Target, protein S100 from Neopterygii: MSDMNQLETAMVLLMQTFDKYAAGQGNRDALTQAEAKTLLEKELPGLIKASKNPEKVEEMLKSLDLNGDKEIDFSEFMVLVNCVACNFREVLMN
Starting binder, a nanobody of 122 residues: QVQLQESGGGLVQAGDSLRLSCTTSGSGFSVEQDGWFRQAPGEEREFGASIFTFGGTKYADSVKGRFTISRDNAKNTVYLQMNSLKAEDTAVYYCAALVMPRGPIPTLSTYWGQGTQVTVSS

In silico complex, binder last:
Amino acid sequence: MSDMNQLETAMVLLMQTFDKYAAGQGNRDALTQAEAKTLLEKELPGLIKASKNPEKVEEMLKSLDLNGDKEIDFSEFMVLVNCVACNFREVLMN
Amino acid sequence: QVQLQESGGGLVQAGDSLRLSCTTSGSGFSVEQDGWFRQAPGEEREFGASIFTFGGTKYADSVKGRFTISRDNAKNTVYLQMNSLKAEDTAVYYCAALVMPRGPIPTLSTYWGQGTQVTVSS
């Protein structure tokens, strides 16, 4: 049925994950800070536990909103994805 | 030791153009996003423009169409081309960089430059 390869499937899954949490308020193109926190807690709980410092997670979320509009759009979400993916690679390679 | 250094500010007349530069220096990190912000006397710092290292851009409505942000990834330098300057553009302009240090714990931090004055006389 689907002709998508593994990488294309991963990209669509990232989009669908973002959309799942961005749907809660009137703006489907962005996550509120609360929605982004919920996304991390539900989808990446190992990251939250591994940090052992919830202040660093909050700082990361605040830093993603560089323009200060209290929302995280998909491009900013992809910065978070890059950060986590690089971390996964660092941890798994050691 | 991430350091940001702005340059290019100055005094110009309304209608003129100016190009700001900001270089992020140091090692052991990557820059994920850069931004230009401005602060007029007695006002809060306001967002102007941002650029992701993969190329996407954002602009505040007040500068859209007049300012252009760009980046030279090889030099870790972000530029703000400001055209059709108005007296209302007078402010201290700050660059900011969203930085990811290399390492086993995911972190993102925002670093700020010291600011460069832009004054537009009418």
């Amino acid at each position: 049925m689907s002709d998508m390869n593994q990488l294309e499937t991963a990209m669509v899954l990232l989009m669908q994950t973002f959309d799942k949490y961005a749907a809660g308020q009137g703006n489907r193109d962005a996550l509120t800070q609360a929605e982004a926190k919920t996304l991390l807690e539900k989808e990446l709980p190992g990251l939250i536990k591994a940090s052992k410092n919830p202040e660093k997670v909050e700082e990361m979320l605040k830093s993603l909103d560089l323009n200060g509009d209290k929302e995280i759009d998909f491009s900013e979400f992809m910065v978070l994805v890059n950060c986590v993916a690089c971390n996964f690679r660092e941890v798994l390679m050691n | 030791q991430v350091q940001l250094q702005e340059s290019g500010g100055g005094l110009v007349q309304a209608g003129d153009s100016l190009r700001l530069s900001c270089t992020t220096s140091g090692s052991g990190f990557s820059v994920e996003q850069d931004g230009w912000f401005r602060q007029a006397p007695g006002e809060e710092r306001e967002f102007g423009a941002s650029i992701f290292t993969f190329g996407g851009t954002k602009y505040a409505d007040s500068v859209k169409g007049r300012f252009t942000i760009s980046r030279d990834n090889a030099k870790n330098t972000v530029y703000l081309q400001m055209n059709s300057l108005k007296a209302e553009d007078t402010a201290v302009y700050y660059c900011a960089a969203l930085v990811m240090p290399r390492g086993p714990i995911p972190t993102l931090s925002t670093y700020w430059g010291q600011g460069t004055q832009v004054t537009v006389s009418s």

S100 proteins are small, mostly helical calcium-binding proteins. The nanobody's modelled site on this one combines a greasy patch with a polar, partly acidic rim. The patch includes target residues Met60, Leu64, Leu66, Val79, Cys83 and Cys86; around it lie Asp73, Glu76, Asn82, Asn87 and Glu90. Every structure here, and every change in binding, is a computed prediction, not a measurement. Binder residues are numbered by simple count along the chain, not by an antibody scheme.

In the starting model, CDR3 does much of the greasy work: Leu108 lies against Met60, Leu64, Val79 and Cys83, Met100 against Cys83 and Cys86, and Leu98 against Ser63. From CDR2, Phe52 covers Ser75, Glu76 and Val79, Phe54 touches Ser75, and Lys58 forms salt bridges with Asp73 and Glu76. CDR1 adds Glu32, beside Val79 and hydrogen-bonded to Asn82, and Gln33, against Leu66. Each round below alters two binder residues in the working design, the best found so far.

The first round tests p.Gln33Arg/p.Pro106Tyr, one change in CDR1 and one in CDR3. It ranks about level with the working design, which stays as it was. Gln33 only rests on the target's Leu66; Arg33 keeps that contact, hydrogen-bonds to the backbone of Leu64 and forms a salt bridge with Glu76. Pro106 sits against Leu47, Cys83 and Asn87, while Tyr106 moves to Cys86 and Asn87 and bonds to Asn87 through its own backbone. Losses may offset these gains: Met100 leaves Cys86, and Pro104 gives up its backbone hydrogen bond to Asn87.

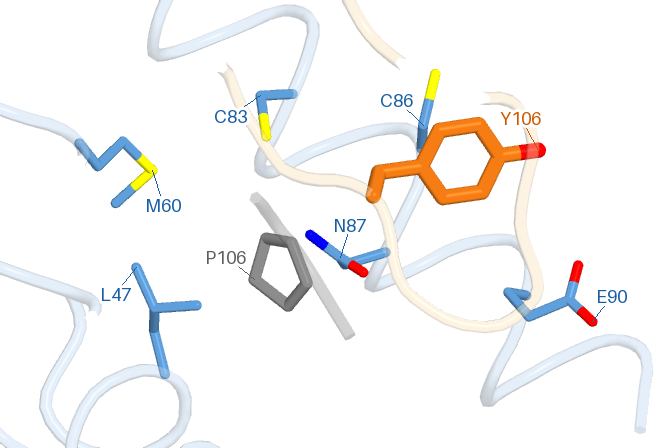
Close-up of p.Pro106Tyr, with the old side chain gray, the new one orange and target residues Leu47, Met60, Cys83, Cys86, Asn87 and Glu90 blue. Each close-up shows one of several predicted models, with close polar atoms joined by dashes; a bond that most other predictions lack is treated as absent in the text.

Another round pairs p.Phe54Glu in CDR2 with p.Leu108Ile in CDR3. It ranks worse, and neither change is kept. Phe54 touches the target's Ser75, but Glu54 has no steady contact. Ile108 still reaches the same four residues as Leu108: Met60, Leu64, Val79 and Cys83. The lost aromatic contact at 54 is the visible difference and may explain the drop, though the altered shape at 108 could share in it.

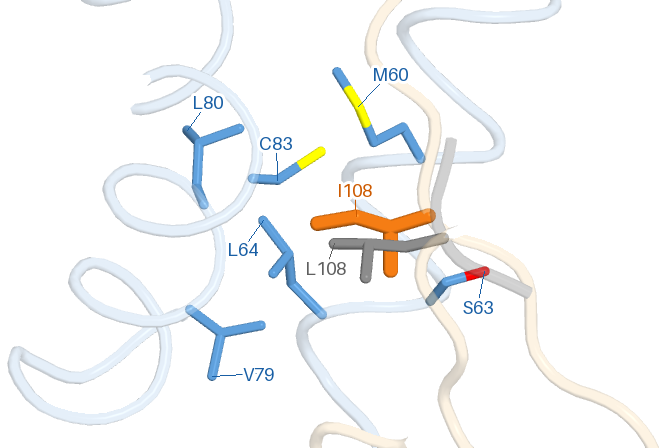
Close-up of p.Leu108Ile beside target residues Met60, Ser63, Leu64, Val79, Leu80 and Cys83.

With p.Phe54Asn/p.Lys58Gln, both changes fall in CDR2. Predicted affinity decreases, so the working design stands. Asn54, like Glu54, fails to hold Ser75. At 58, the positively charged lysine bridges the target's Asp73 and Glu76; the neutral glutamine keeps only a hydrogen bond to Asp73. Losing a positive charge opposite two acids is a likely cost, but the round cannot separate it from the loss of Phe54.

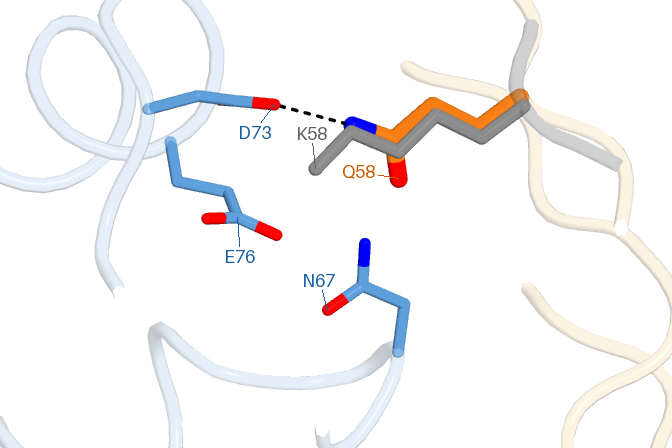
Close-up of p.Lys58Gln beside target residues Asn67, Asp73 and Glu76.

The pair p.Phe54Ser/p.Thr110His spans CDR2 and the far end of CDR3. It ranks worse than the working design, which is retained. Ser54 is too small to replace the phenylalanine's contact with Ser75. Thr110 only grazes the target's Ser63 and Leu66, whereas His110 settles against both and hydrogen-bonds to the backbone of Ser63. Those added contacts do not rescue the pair, perhaps because the aromatic surface at 54 is missing.

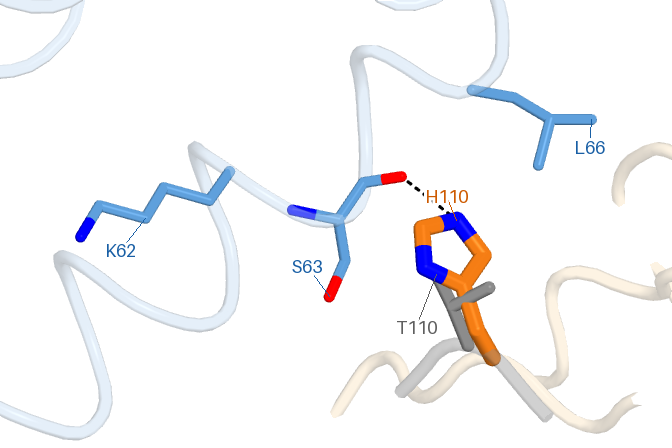
Close-up of p.Thr110His beside target residues Lys62, Ser63 and Leu66.

Two CDR3 changes make up p.Pro104Val/p.Thr110Tyr. The predicted affinity decreases sharply, and the working design is unchanged. Pro104 had offered a backbone hydrogen bond to the target's Asn87, and Thr110 had lightly touched Ser63 and Leu66. The model places neither new residue reliably, so its contacts cannot explain the result. One possibility is that the bulky tyrosine fits poorly where a small threonine sat.

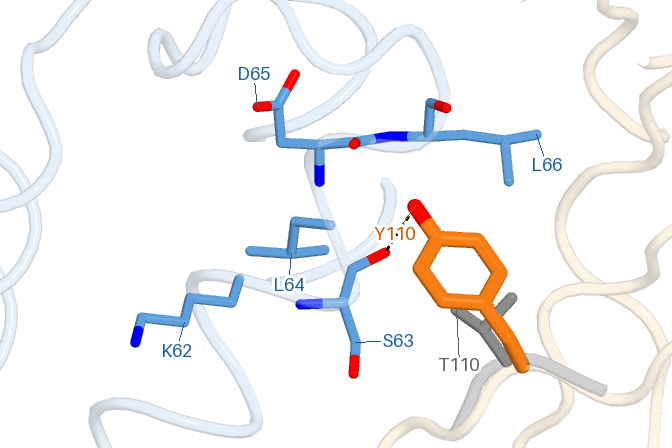
Close-up of p.Thr110Tyr beside target residues Lys62, Ser63, Leu64, Asp65 and Leu66.

In p.Ala96Gly/p.Gly103His, two small CDR3 residues are replaced. The result ranks worse, so both positions revert. Ala96 had skimmed the target's Leu66, and Gly103 had skimmed Asn87 and Glu90; neither replacement makes a steady contact. Leu98 does pick up Leu64, which evidently is not enough. The lost contacts were slight, so they explain little of the drop.

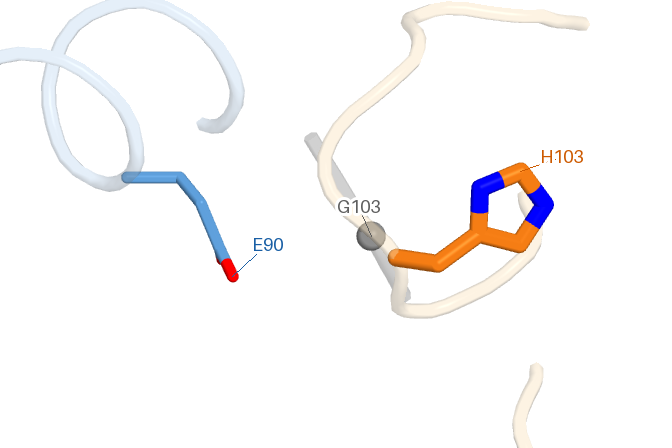
Close-up of p.Gly103His beside target residue Glu90.

The changes p.Ile105Val/p.Ser109Tyr also sit in CDR3. Predicted affinity stays about where it was, and the working design does not move. Val105 brushes the target's Asn87 just as Ile105 did, a mild swap between greasy side chains. Ser109 had lightly met Glu59 and Ser63, while Tyr109 has no steady contact. The model gives both positions little to do, which fits the flat result.

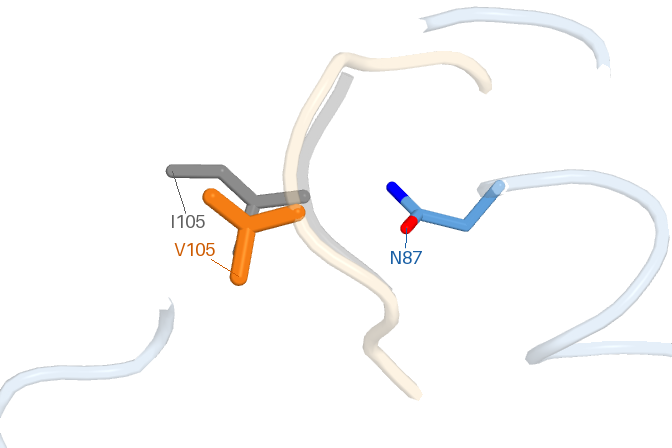
Close-up of p.Ile105Val beside target residue Asn87.

One CDR1 change and one CDR3 change form p.Gly35Ala/p.Ser109Lys. This version also ranks about the same, and the working design carries on unaltered. Ala35 gains a firmer contact with the target's Leu66, but the framework residue Phe37 loses its own contact there, so the two may cancel. Lys109 grazes Glu59 and Ser63 much as the serine did, with no salt bridge to Glu59 in the model.

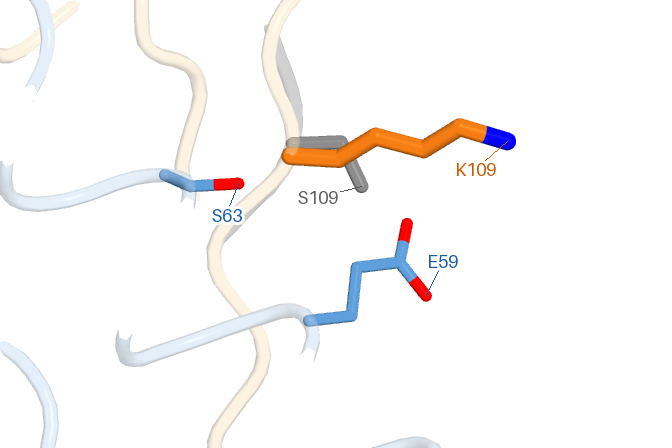
Close-up of p.Ser109Lys beside target residues Glu59 and Ser63.

Tyrosine returns to position 106 in p.Gly56Val/p.Pro106Tyr, now with a CDR2 partner. The pair ranks better and becomes the working design. Tyr106 trades the proline's contacts with Leu47 and Cys83 for Cys86 and Glu90, stays on Asn87 and adds a backbone hydrogen bond to it. As before, Met100 loses Cys86 and Pro104 loses its backbone bond. Gly56 touched nothing steadily; Val56 just reaches Ser75. An aromatic ring with a polar end suits this mixed edge of the site, but the same tyrosine only drew level beside Arg33, so the credit stays shared.

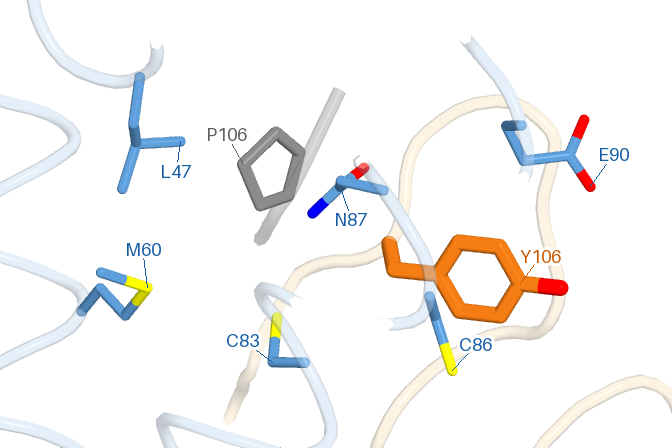
Close-up of p.Pro106Tyr, tested with p.Gly56Val, beside target residues Leu47, Met60, Cys83, Cys86, Asn87 and Glu90.

The two CDR1 changes p.Glu32Gln/p.Gln33His come next to Val56 and Tyr106. Predicted affinity increases, and both are carried forward. Gln32 keeps the glutamate's contact with the target's Val79 and its hydrogen bond to Asn82. His33 stays on Leu66, as Gln33 did, while Phe37 adds Asn67. Removing a negative charge from a site that contains Glu76 may help, although the pair does not show which change matters.

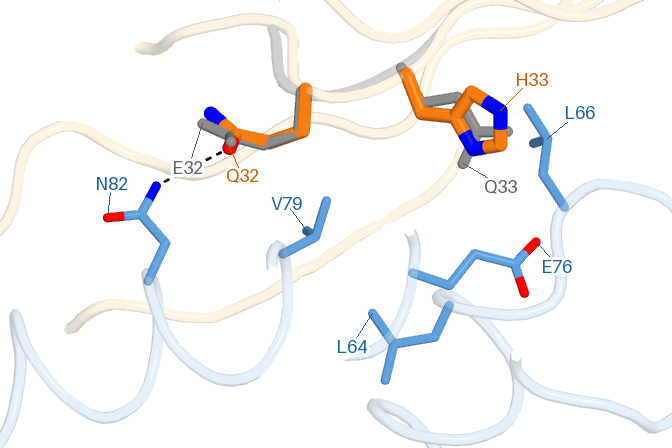
Close-up of p.Glu32Gln/p.Gln33His beside target residues Leu64, Leu66, Glu76, Val79 and Asn82.

Both changes in p.Tyr106Arg/p.Leu108Thr fall in CDR3. The design ranks far worse, leaving Tyr106 and Leu108 in place. Arg106 gains a salt bridge with the target's Glu90 and keeps Cys86 and the backbone bond to Asn87. Thr108 retains a hydrogen bond to Ser63 but drops the leucine's contacts with Met60, Leu64, Val79 and Cys83. Swapping a greasy side chain for a small polar one on this patch is a plausible main cost, which the new salt bridge does not repay.

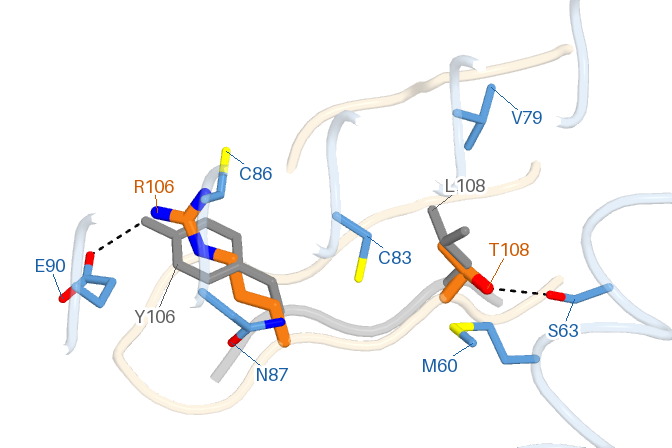
Close-up of p.Tyr106Arg/p.Leu108Thr beside target residues Met60, Ser63, Val79, Cys83, Cys86, Asn87 and Glu90.

Neither site in p.Thr53Ser/p.Pro101Leu, one in CDR2 and one in CDR3, has a steady target contact. The pair ranks better and enters the working design. Ser53 and Leu101 remain clear of the target too. The one gain is nearby, where Met100 regains Cys86. Leu101 might favor a helpful loop shape, but the contacts do not establish that.

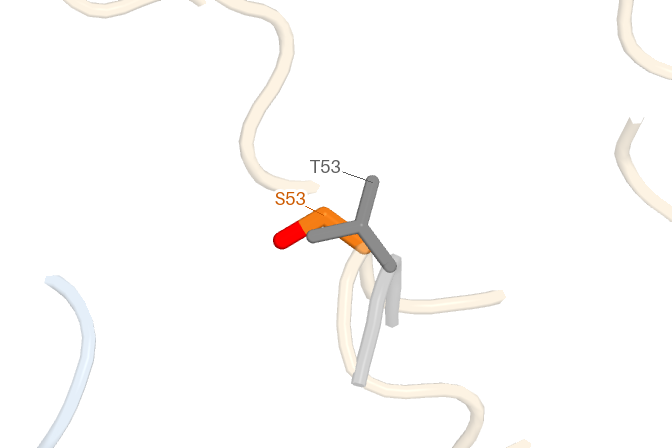
Close-up of p.Thr53Ser, where no target residue is close enough to be drawn.

With p.Val56Thr/p.Tyr106Leu, CDR2 and CDR3 change together. Predicted affinity decreases, so valine and tyrosine stay. Thr56 grazes the target's Ser75 just as Val56 did. Leu106 turns to Leu47, Met60, Cys83 and Val84 while keeping Asn87, but gives up Cys86, Glu90 and its backbone bond. Gly103 and Pro104 gain backbone bonds to Glu90 and Asn87, yet Leu108 loses Val79. Greasy contact alone may not replace what the tyrosine offers at this mixed edge.

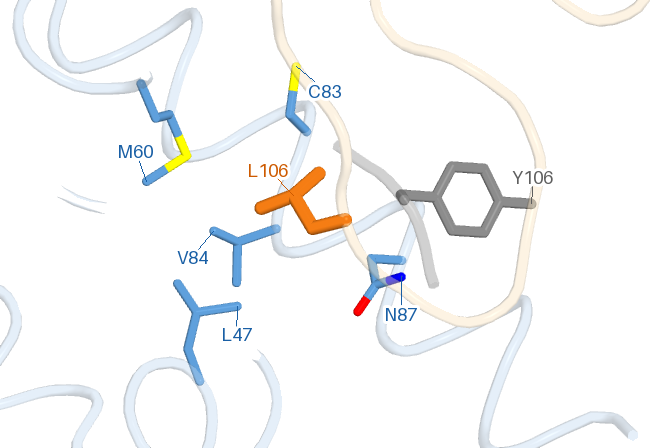
Close-up of p.Tyr106Leu, with the old binder laid onto the new pose, beside target residues Leu47, Met60, Cys83, Val84 and Asn87.

The pair p.His33Phe/p.Leu108Ile joins CDR1 to CDR3. It ranks far worse, and the working design keeps His33 and Leu108. Phe33 still covers the target's Leu66, and Ile108 still meets Met60, Val79 and Cys83. Elsewhere, Lys58 loses its salt bridge with Glu76 and Tyr106 loses its packing on Asn87. Those losses may contribute, but the direct contacts do not account for so large a drop.

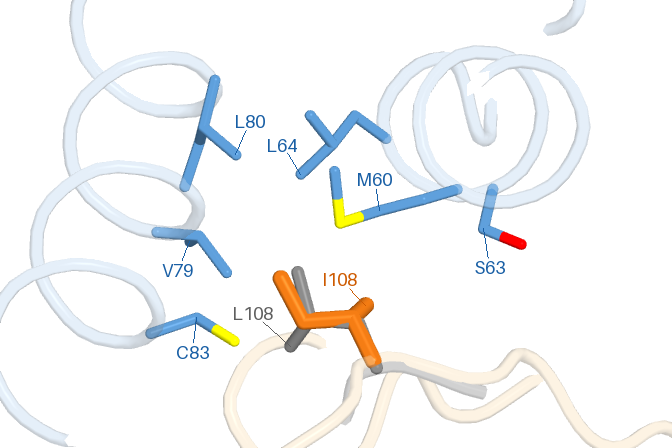
Close-up of p.Leu108Ile, tested with p.His33Phe, beside target residues Met60, Ser63, Leu64, Val79, Leu80 and Cys83.

Two more CDR3 positions change in p.Leu98Ile/p.Thr107Asn. The variant ranks worse and is set aside. Ile98 keeps the leucine's contacts with the target's Ser63 and Leu64 and even adds Leu66; Asn107 grazes Cys83 as Thr107 did. Tyr106, however, loses its packing on Asn87. That loss may matter, but the contacts leave most of the result unexplained.

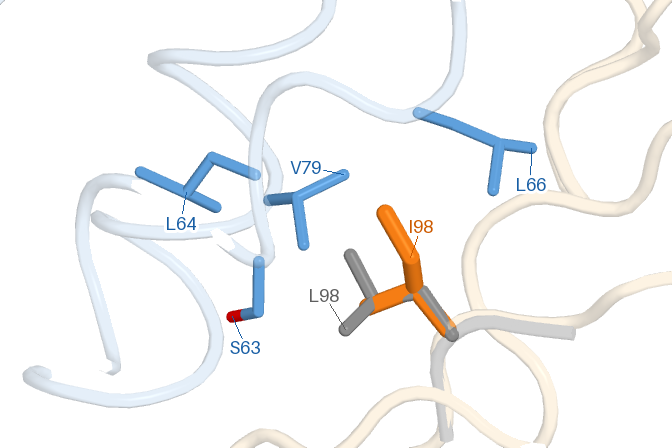
Close-up of p.Leu98Ile beside target residues Ser63, Leu64, Leu66 and Val79.

Isoleucine appears at 98 again in p.Phe52Pro/p.Leu98Ile, this time with a CDR2 change. Predicted affinity decreases sharply, and the working design is kept. Ile98 again touches Ser63, Leu64 and Leu66. Pro52 holds only Ser75, losing the phenylalanine's contacts with Glu76 and Val79. Phe54 also leaves Ser75, and Lys58 loses its salt bridge with Glu76, while Thr110 gains a hydrogen bond to the backbone of Ser63. Losing a broad aromatic side chain at 52 is the likeliest cause.

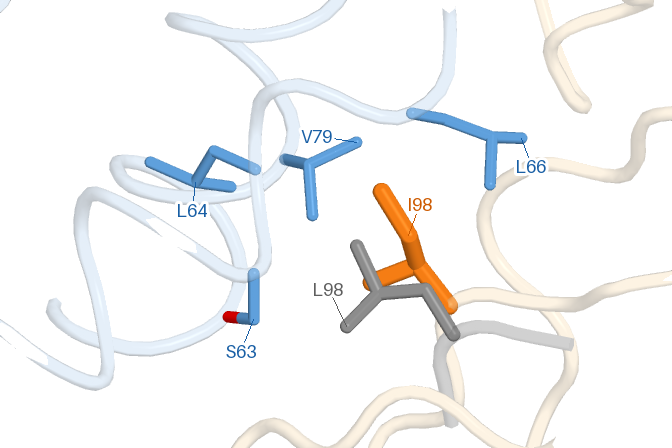
Close-up of p.Leu98Ile, tested with p.Phe52Pro, beside target residues Ser63, Leu64, Leu66 and Val79.

The best design overall is therefore the one carrying p.Glu32Gln/p.Gln33His/p.Thr53Ser/p.Gly56Val/p.Pro101Leu/p.Pro106Tyr. It ranks far better than the start, though its modelled interface earns only moderate confidence.

Best design: QVQLQESGGGLVQAGDSLRLSCTTSGSGFSVQHDGWFRQAPGEEREFGASIFSFGVTKYADSVKGRFTISRDNAKNTVYLQMNSLKAEDTAVYYCAALVMLRGPIYTLSTYWGQGTQVTVSS

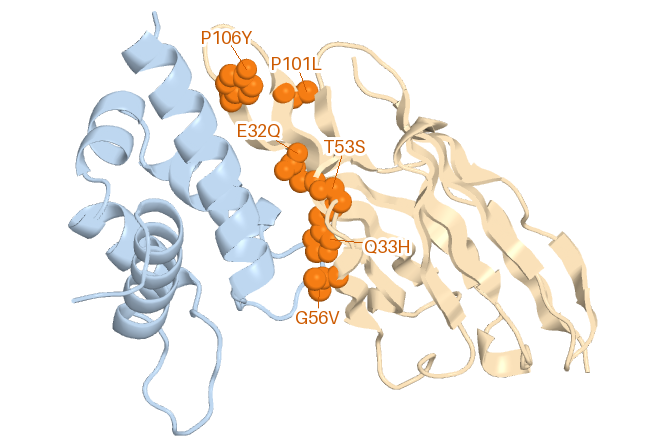
The whole complex, with the target pale blue, the binder pale orange and the side chains that differ from the start shown as orange spheres.

What does this target want from a binder? The predictions favor a greasy CDR3 core, with Leu108 on Met60, Val79 and Cys83, Leu98 on Ser63 and Leu64, and Met100 beside Cys83 and Cys86. Isoleucine at 98 or 108 appears only in pairs that rank worse, even where contacts survive, so leucine is the safer choice at both. Threonine at 108 looks riskier still.

In CDR2, they favor aromatic side chains at 52 and 54 and a positive charge at 58, facing Asp73 and Glu76. Polar replacements at 54 rank worse in all three pairs tried, and proline at 52 and glutamine at 58 also come with losses. At 106, tyrosine suits the edge formed by Cys86, Asn87 and Glu90 better than the arginine or leucine pairs suggest for those residues, though its benefit over proline depends on the company it keeps. In CDR1, glutamine at 32 and histidine at 33 are favored together, while phenylalanine at 33 is doubtful.

It also seems wise to avoid p.Pro104Val with a bulky tyrosine at 110, and to treat changes at 96 and 103 with care. Positions 105 and 109 look more tolerant. Because every round changed two residues at once, these are leanings for each position, not proven effects, and the gain from Ser53 and Leu101 is a reminder that residues away from the target can matter too.